The target is a bacterial MBL fold metallo-hydrolase.

Target sequence: MIIHTIHVGITQTNCYVVGCEETHEGVVIDPGGHPQRILKVVEESGLTIRYILNTHCHFDHMGANAEIVAATGAPLALHPAELPMLQARGGAALFGVQVNESPMPDIELEPGQVLKVGTLRFQVLHTPGHSPGSVTFYSEEEGVAFDGDVLFQMGIGRTDLPGGSFDTLMHSIREVLFTMPDETTIYSGHGPKTTVGHEKRSNPWLK

Starting nanobody, numbered straight along the chain: QVQLQESGGGLVQPGGSLRLSCAASGTLFRLINLGWYRQAPGKERELVASITAFGGTYYAESVEGRFTISRDNVKNTLYLQMNSLKPEDTAMYYCRDIKGSSWGQGTQVTVSS

Co-folded model of the target and the binder:
């Protein structure tokens, strides 16, 4: 599995360019800004983009959707509960930030759906709480998950924005993410990667 | 990316008070949720208090009623007012964005009789 992490936008969102080594098919996860920086990585990687994925549709995860769709022609996929936030430009105005309007998704993700990217398989898991339609893209075979803003190294996603719920987020972490093997690598929407095992033992929000 | 620097720690007697400050650089301060964490020797870090970008607060049970978290979005500064300090409050105190990538150096608070 090829994984490139690109820090984008004013919040330094982790945009992931993920690819199959065998077929050179890939995905772009959470193109939140800096579309030229993202596209340079896609071009240099030699990947054919099969999907543009949003874990959720806050502005810093969707802000470059339009540019990446236009450049790659790849379908945009996200959970339908995120549509109100997507159409409100990810809530950017709440923070005095401007982002381009996103196209509507070509694919509405369903919990339990499997996305195939060459030989890679990503299970779509519903992990709400930070937002109502937050999803995690989980590759059991590769031992990795891209969870957006659910679980961070020593932190958790905020729940104070529209559609957020602390109790829902805690359920998603404990009953979805923490059922994965402890060695599973979590590629978060911000900050460093972590593991399920590390956060079970050490995350101050989860004790 | 926000850079955070803690200050205001020191040695204090039981029942005393301290005010910790966390200075931030960058334009992102008003966008983020912030927390104070502490780590006593031989123990894991724990959340002490947090404050949202909109002013909502949370306190650990052990400090509720004694500590007050606040933020100044004009000065880009997070505060922790610590009153009625106890020896069990002795720790290194850290401020952090709740989704942040790194810990600062922290500021030592020592409460000794």
């Amino acid at each position: 599995m090829i994984i490139h992490t690109i820090h984008v936008g004013i919040t330094q969102t982790n945009c992931y360019v993920v690819g199959c080594e065998e077929t050179h098919e890939g995905v772009v996860i959470d193109p939140g800004g800096h579309p030229q920086r993202i596209l340079k990585v896609v071009e240099e990687s030699g990947l054919t983009i099969r999907y543009i994925l949003n874990t959720h549709c806050h502005f810093d995860h969707m802000g470059a959707n339009a540019e990446i769709v236009a450049a790659t022609g790849a379908p945009l996929a996200l959970h339908p509960a995120e549509l109100p936030m997507l159409q409100a430009r990810g809530g950017a105005a709440l923070f005095g930030v401007q982002v381009n309007e996103s196209p509507m998704p070509d694919i509405e993700l369903e919990p339990g759906q499997v996305l195939k990217v060459g030989t890679l398989r990503f299970q779509v898991l519903h992990t709400p709480g930070h937002s109502p339609g937050s999803v995690t893209f989980y590759s059991e075979e590769e031992g990795v998950a891209f969870d957006g803003d659910v679980l961070f190294q020593m932190g958790i996603g905020r729940t104070d924005l529209p559609g957020g719920s602390f109790d829902t987020l805690m359920h998603s972490i404990r009953e979805v993410l923490f059922t994965m093997p402890d060695e599973t690598t979590i590629y978060s929407g911000h900050g460093p990667k972590t593991t399920v095992g590390h956060e079970k033992r050490s995350n101050p929000w989860l004790k | 990316q926000v850079q955070l620097q803690e200050s205001g720690g020191g040695l204090v007697q039981p029942g005393g008070s301290l005010r910790l400050s966390c200075a931030a650089s960058g334009t992102l301060f008003r966008l983020i949720n912030l927390g104070w964490y502490r780590q006593a020797p031989g123990k894991e870090r724990e959340l002490v208090a947090s404050i949202t970008a909109f002013g909502g607060t949370y306190y650990a049970e052990s400090v509720e009623g004694r500590f007050t978290i606040s933020r100044d979005n004009v000065k880009n500064t997070l505060y922790l007012q610590m009153n009625s300090l106890k020896p069990e409050d002795t720790a290194m105190y850290y401020c952090r964005d709740i989704k942040g990538s790194s810990w600062g150096q922290g500021t030592q608070v020592t409460v000794s009789s």

None of these binders has been made or tested, so every structure and binding effect below is a prediction.

The first candidate combines Ile98 to Thr with Gly100 to Arg in CDR3, which hurts predicted binding. In the parent, Ile98 rests against the target's Arg158 and Trp205, while Gly100 grazes Gln153 and Pro192. The candidate has no reliable pose, so the lost hydrophobic bulk and the added charge can't be judged separately.

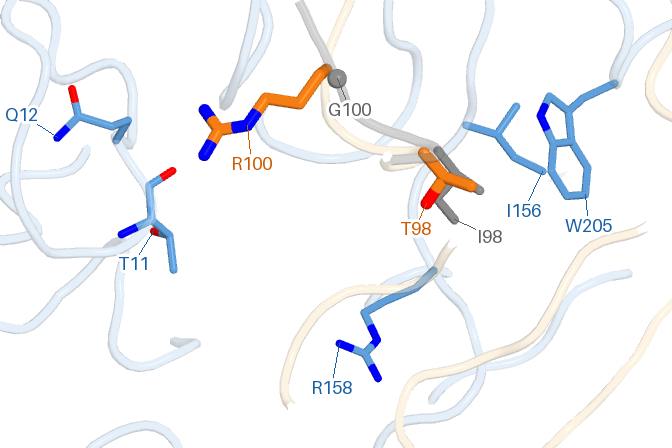
Ile98 to Thr and Gly100 to Arg, overlaid on the parent's pose near Arg158 and Trp205, with old side chains gray, new ones orange and target residues blue. Throughout, dashed lines are the polar contacts of just the one model drawn; the discussion ignores those that don't recur across predictions.

With Phe54 to Leu in CDR2, modelled binding improves greatly. The Phe touches the target's Leu94, Phe95, Asp160 and Leu161, whereas Leu keeps only Phe95. Nearby, the binder's Thr52 gains hydrogen bonds to the target's Arg158 and Asp160, and Leu31 reaches Ile10, although Leu31 and Asn33 each give up a hydrogen bond. The smaller side chain probably lets the loops settle more comfortably. This becomes the parent.

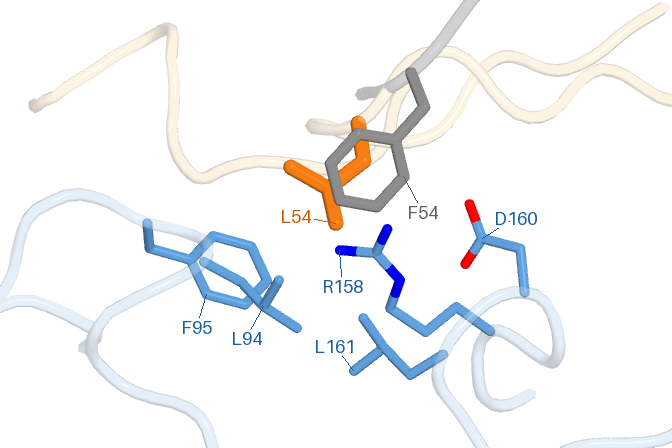
Phe54 to Leu, with the target's Leu94, Phe95, Asp160 and Leu161.

For this binder, Ser101 to Gly in CDR3 is predicted to be roughly neutral. Contact with the target's Pro192 disappears and the pose shifts, trading Thr52's new hydrogen bonds for the earlier ones from Leu31 and Asn33, plus a backbone bond from Ile98 to the target's Ile156. Gains and losses seem to cancel, and the parent stays.

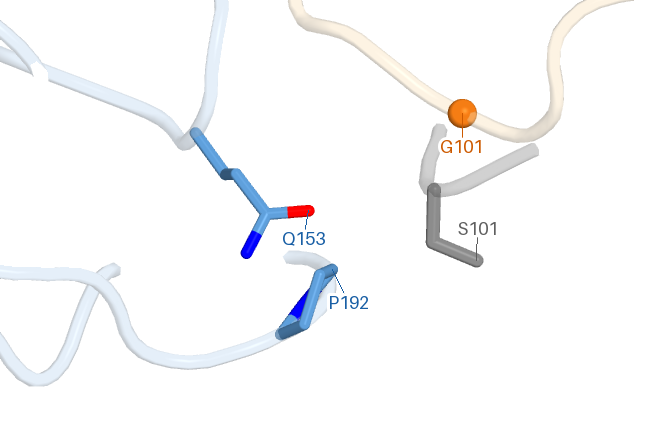
Ser101 to Gly, beside the target's Gln153 and Pro192.

Next is Lys99 to Glu in CDR3, which helps computed binding and is carried forward. Both side chains lie against the target's Phe152 and His190. Glu also sits close to the target's Asp149, a pairing of like charges that would normally be unfavorable, so the contacts don't explain the gain.

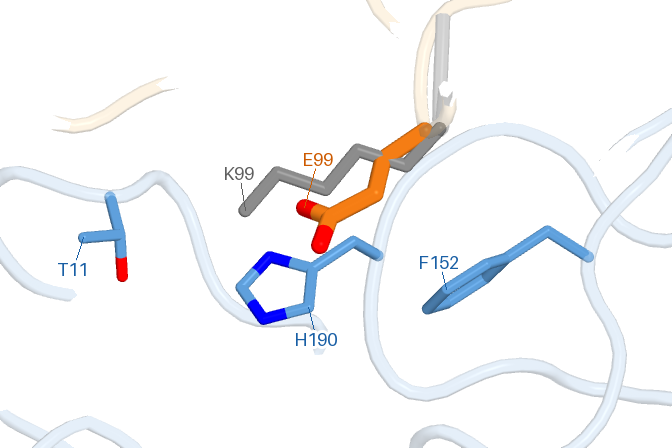
Lys99 to Glu, with the target's Thr11, Phe152 and His190.

When Leu28 to Ile in CDR1 is paired with Ser101 to Gly, predicted binding improves. Ile28 keeps the contact with the target's Ile10, and Gly101 only brushes Pro192. The binder's Tyr37 and Glu99 gain hydrogen bonds to the target backbone at Met154 and Gly191, while Ile98 eases off Trp205. Gly101 alone was neutral, which hints at a role for Ile28, but that was in a different parent. Both edits are kept.

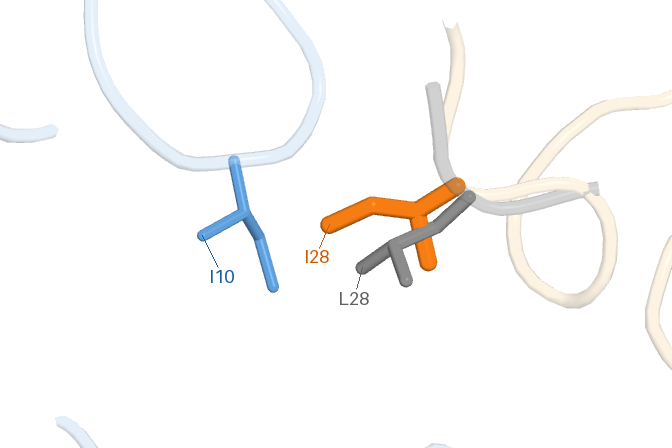
Leu28 to Ile, against the target's Ile10.

Gly56 to Arg in CDR2 is expected to hinder binding. Gly56 just skims the target's Asp160, but Arg forms no salt bridge there, or any lasting contact. The pose shifts, and although Leu31 and Asn33 regain hydrogen bonds, CDR1 loses its hydrophobic hold on the target's Ile10 and Thr11, which may be the cost. The edit is dropped.

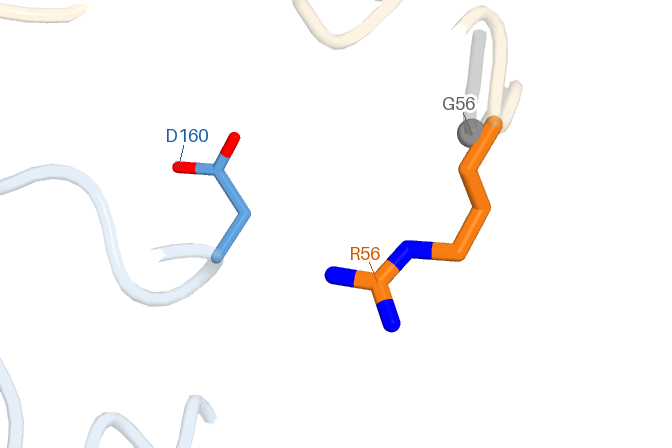
Gly56 to Arg near the target's Asp160, with the parent overlaid on the new pose.

Another candidate takes Ile98 to Asp, which badly hurts modelled binding. Ile98 lightly touches the target's Phe152, Gly155, Ile156 and Trp205. Asp sits against Trp205, but the pose moves, and CDR1 loses both Ile10 and the hydrogen bond from Arg30 to the target's Phe95 backbone. A carboxylate is probably a poor match for such nonpolar surroundings, so Ile stays.

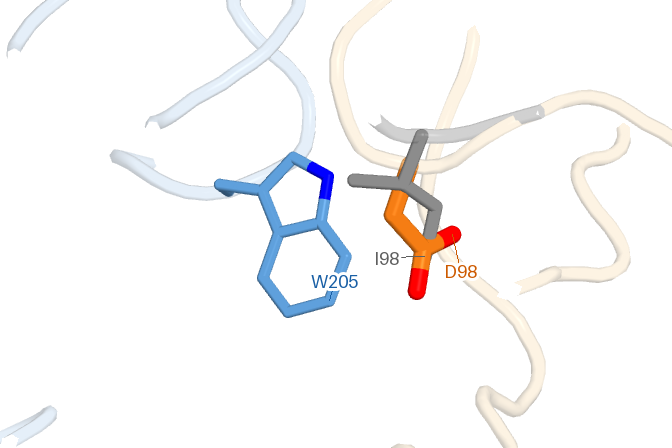
Ile98 to Asp beside the target's Trp205, with the parent overlaid on the new pose.

As for Leu31 to Ile in CDR1, predicted binding suffers. Leu spans the target's Ile10, Thr11 and Phe95, while Ile keeps only the first two. Branching closer to the backbone apparently leaves it short of Phe95, and the parent keeps Leu.

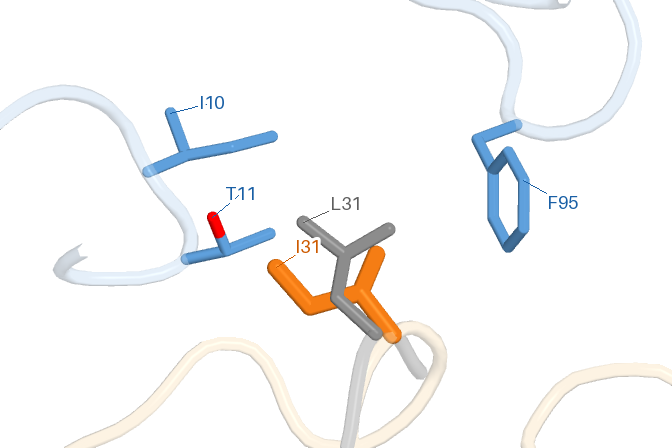
Leu31 to Ile, with the target's Ile10, Thr11 and Phe95.

Together, Arg30 to Pro in CDR1 and Ala53 to Arg in CDR2 are computed to hinder binding severely. Arg30 hydrogen-bonds to the target's Phe95 backbone, and Pro has no donor to offer. Ala53 sits at the edge of the target's Phe95 and Arg158, where Arg could bring crowding and repulsion. No dependable pose emerges to separate these possibilities, and neither edit is kept.

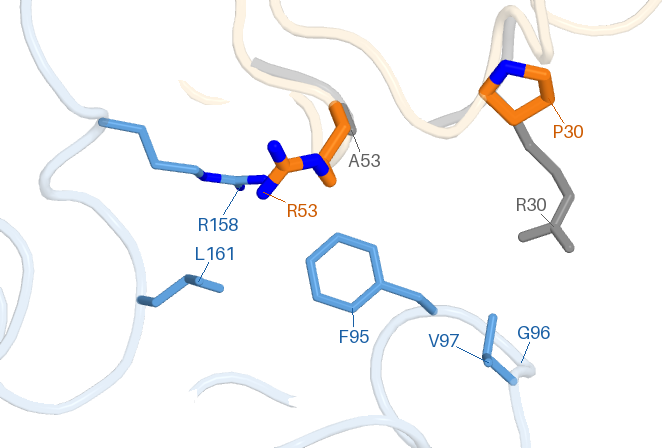
Arg30 to Pro and Ala53 to Arg, overlaid on the parent's pose near the target's Phe95 and Arg158.

The next candidate pairs Leu54 to Phe with Tyr58 to Ala, both in CDR2, which greatly hurts predicted binding. Phe54 moves from the target's Phe95 to Asp160 and Leu161, and Ala58 gives up the tyrosine's aromatic contacts with Phe166 and Trp205. The binder's Leu31 also loses Ile10 and Thr11, and Thr52 loses its bond to Arg158. Phe54 already fared worse than Leu, so the cost of Ala58 itself is unknown. The parent stands.

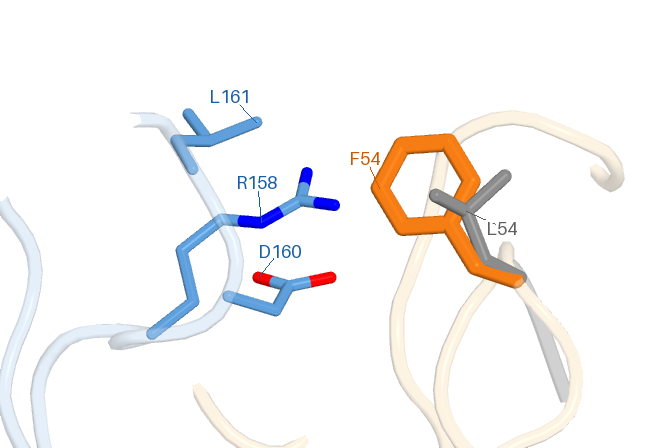
Leu54 to Phe near the target's Arg158, Asp160 and Leu161, with the parent overlaid on the new pose.

With Glu99 to Tyr, modelled binding suffers. Tyr keeps the target's Phe152 and His190, adds Gly157, and hydrogen-bonds to the Arg158 backbone. However, the backbone bond to Gly191 goes, as do the bonds from the binder's Tyr37 and Arg96 to Met154. The ring may be displacing its neighbors, and Glu is retained.

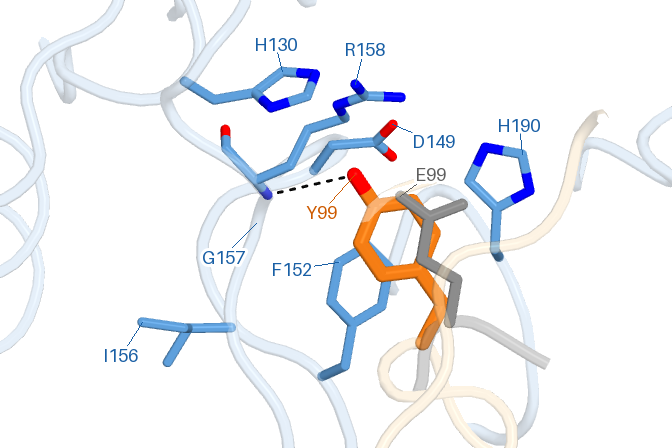
Glu99 to Tyr, among the target's Phe152, Gly157, Arg158 and His190.

For this parent, Leu31 to Phe with Gly56 to Ala is predicted to make little difference. Phe31 holds all of leucine's partners and adds the target's Val97, while Ala56 settles against Asp160. Keeping Phe95 within reach may be why the pair is tolerated, but the extra contact brings no net gain, and the parent is unchanged.

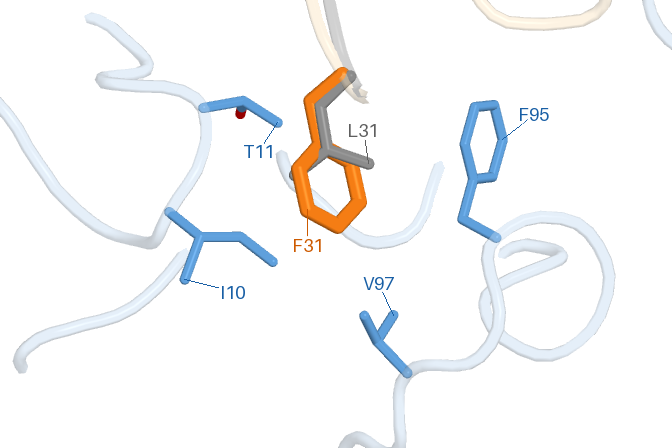
Leu31 to Phe, with the target's Ile10, Thr11, Phe95 and Val97.

Ile28 to Leu is then tried with Ser50 to Asn in CDR2, which hurts computed binding. Leu28 makes only glancing contact with the target's Ile10. Asn50 still lies against Trp205, but the binder's Tyr58 loses the target's Phe166. Either loosening could be responsible, and both edits are discarded.

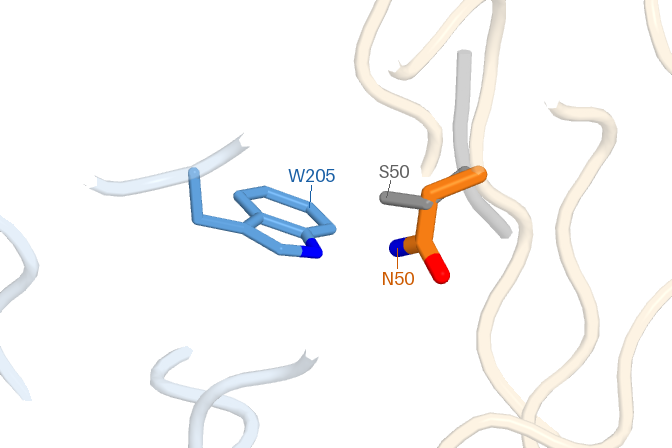
Ser50 to Asn, against the target's Trp205.

On changing Leu54 to Trp, predicted binding suffers heavily. The indole leaves the target's Phe95 for Arg158, Asp160 and Leu161. Despite some new contacts elsewhere, the binder loses Thr52's hydrogen bond to Arg158, Leu31's contact with Thr11 and the salt bridge from framework Glu44 to Lys207. As with Phe, a large ring seems to reseat the binder unfavorably, so Leu stays.

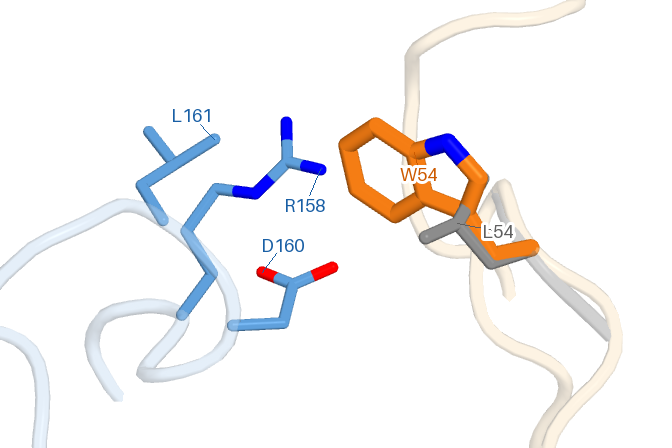
Leu54 to Trp by the target's Arg158, Asp160 and Leu161, with the parent overlaid on the new pose.

Leu54 to Lys is also expected to hinder binding severely. Lys abandons the target's Phe95 and only grazes Asp160. The pose shifts, and CDR1 loses its hydrogen bond to Phe95 and Leu31's contacts with Ile10 and Thr11. This position appears to need hydrophobic character as well as moderate size, and the edit is dropped.

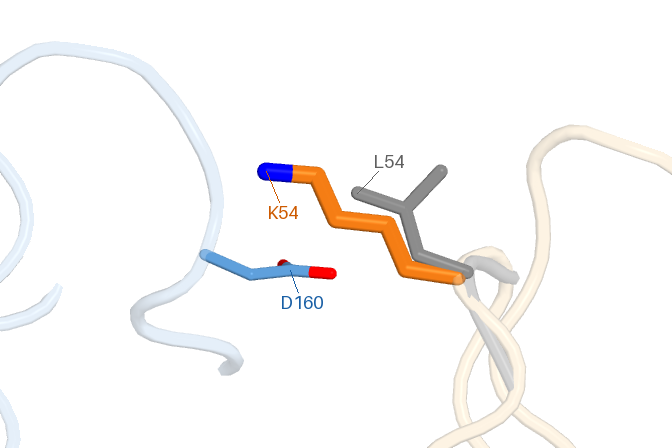
Leu54 to Lys near the target's Asp160, with the parent overlaid on the new pose.

A further candidate takes Glu99 to Met, which sharply hurts modelled binding. Met preserves the contacts with the target's Phe152 and His190 and the backbone bond to Gly191, and it removes the like charge beside Asp149, so the contacts don't account for the loss. Glu stays, and its edge over Lys, Tyr and Met suggests that this site prefers an acid.

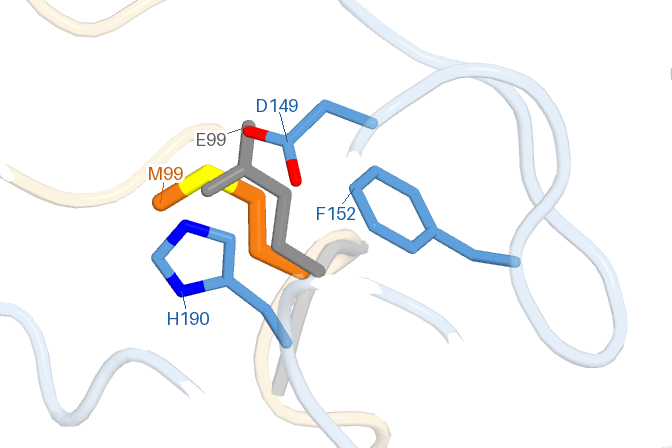
Glu99 to Met, with the target's Asp149, Phe152 and His190.

With Ser50 to Thr and Leu54 to Gly together, predicted binding suffers greatly. Thr adds a branch where Ser meets the target's Trp205, and Gly removes the side chain that meets Phe95. The candidate has no trustworthy pose, so the blame can't be divided, and it is set aside.

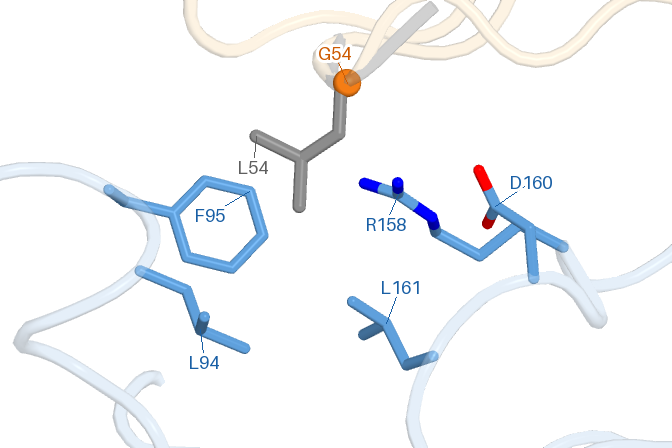
Leu54 to Gly, overlaid on the parent's pose near the target's Leu94, Phe95 and Leu161.

The best design overall carries Leu28 to Ile, Phe54 to Leu, Lys99 to Glu and Ser101 to Gly. It is predicted to bind far better than the start, with a confidently modelled interface.

Final sequence: QVQLQESGGGLVQPGGSLRLSCAASGTIFRLINLGWYRQAPGKERELVASITALGGTYYAESVEGRFTISRDNVKNTLYLQMNSLKPEDTAMYYCRDIEGGSWGQGTQVTVSS

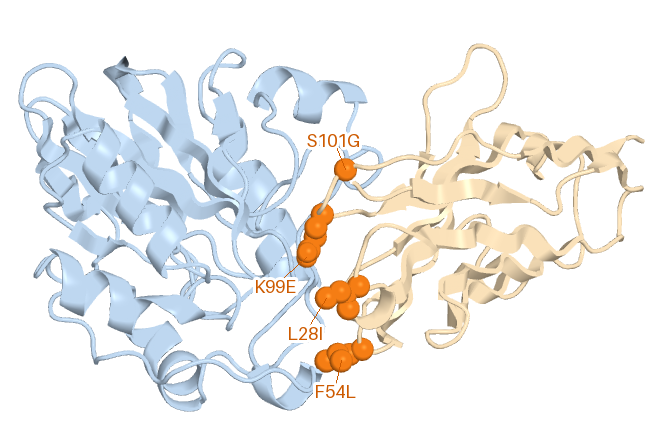
The final complex, with the target pale blue, the binder pale orange and the side chains that differ from the start as orange spheres.

Against this target, the predictions favor a hydrophobic grip on its Ile10, Thr11 and Phe95. On the binder, that means Ile at 28, a residue at 31 that reaches Phe95 (Leu, or possibly Phe), and above all Leu at 54, with Arg30 bonding to the Phe95 backbone. Polar Asn33 and Thr52 serve the target's Arg158, and Thr52 also serves Asp160. In CDR3, the models prefer nonpolar Ile at 98 and Glu at 99, against the target's Phe152 and His190.

The binder's Tyr37, Leu47, Ser50 and Tyr58 surround the target's Trp205, Arg96 and Trp103 hold Met154, and Glu44 pairs with Lys207, though none of these was changed on its own. The predictions argue against aromatics or Lys at 54, Ile at 31, Arg at 56, Asp at 98, and Lys, Tyr or Met at 99. They also give little reward for extra contacts when those come at the expense of the hold on Ile10, Thr11 and Phe95.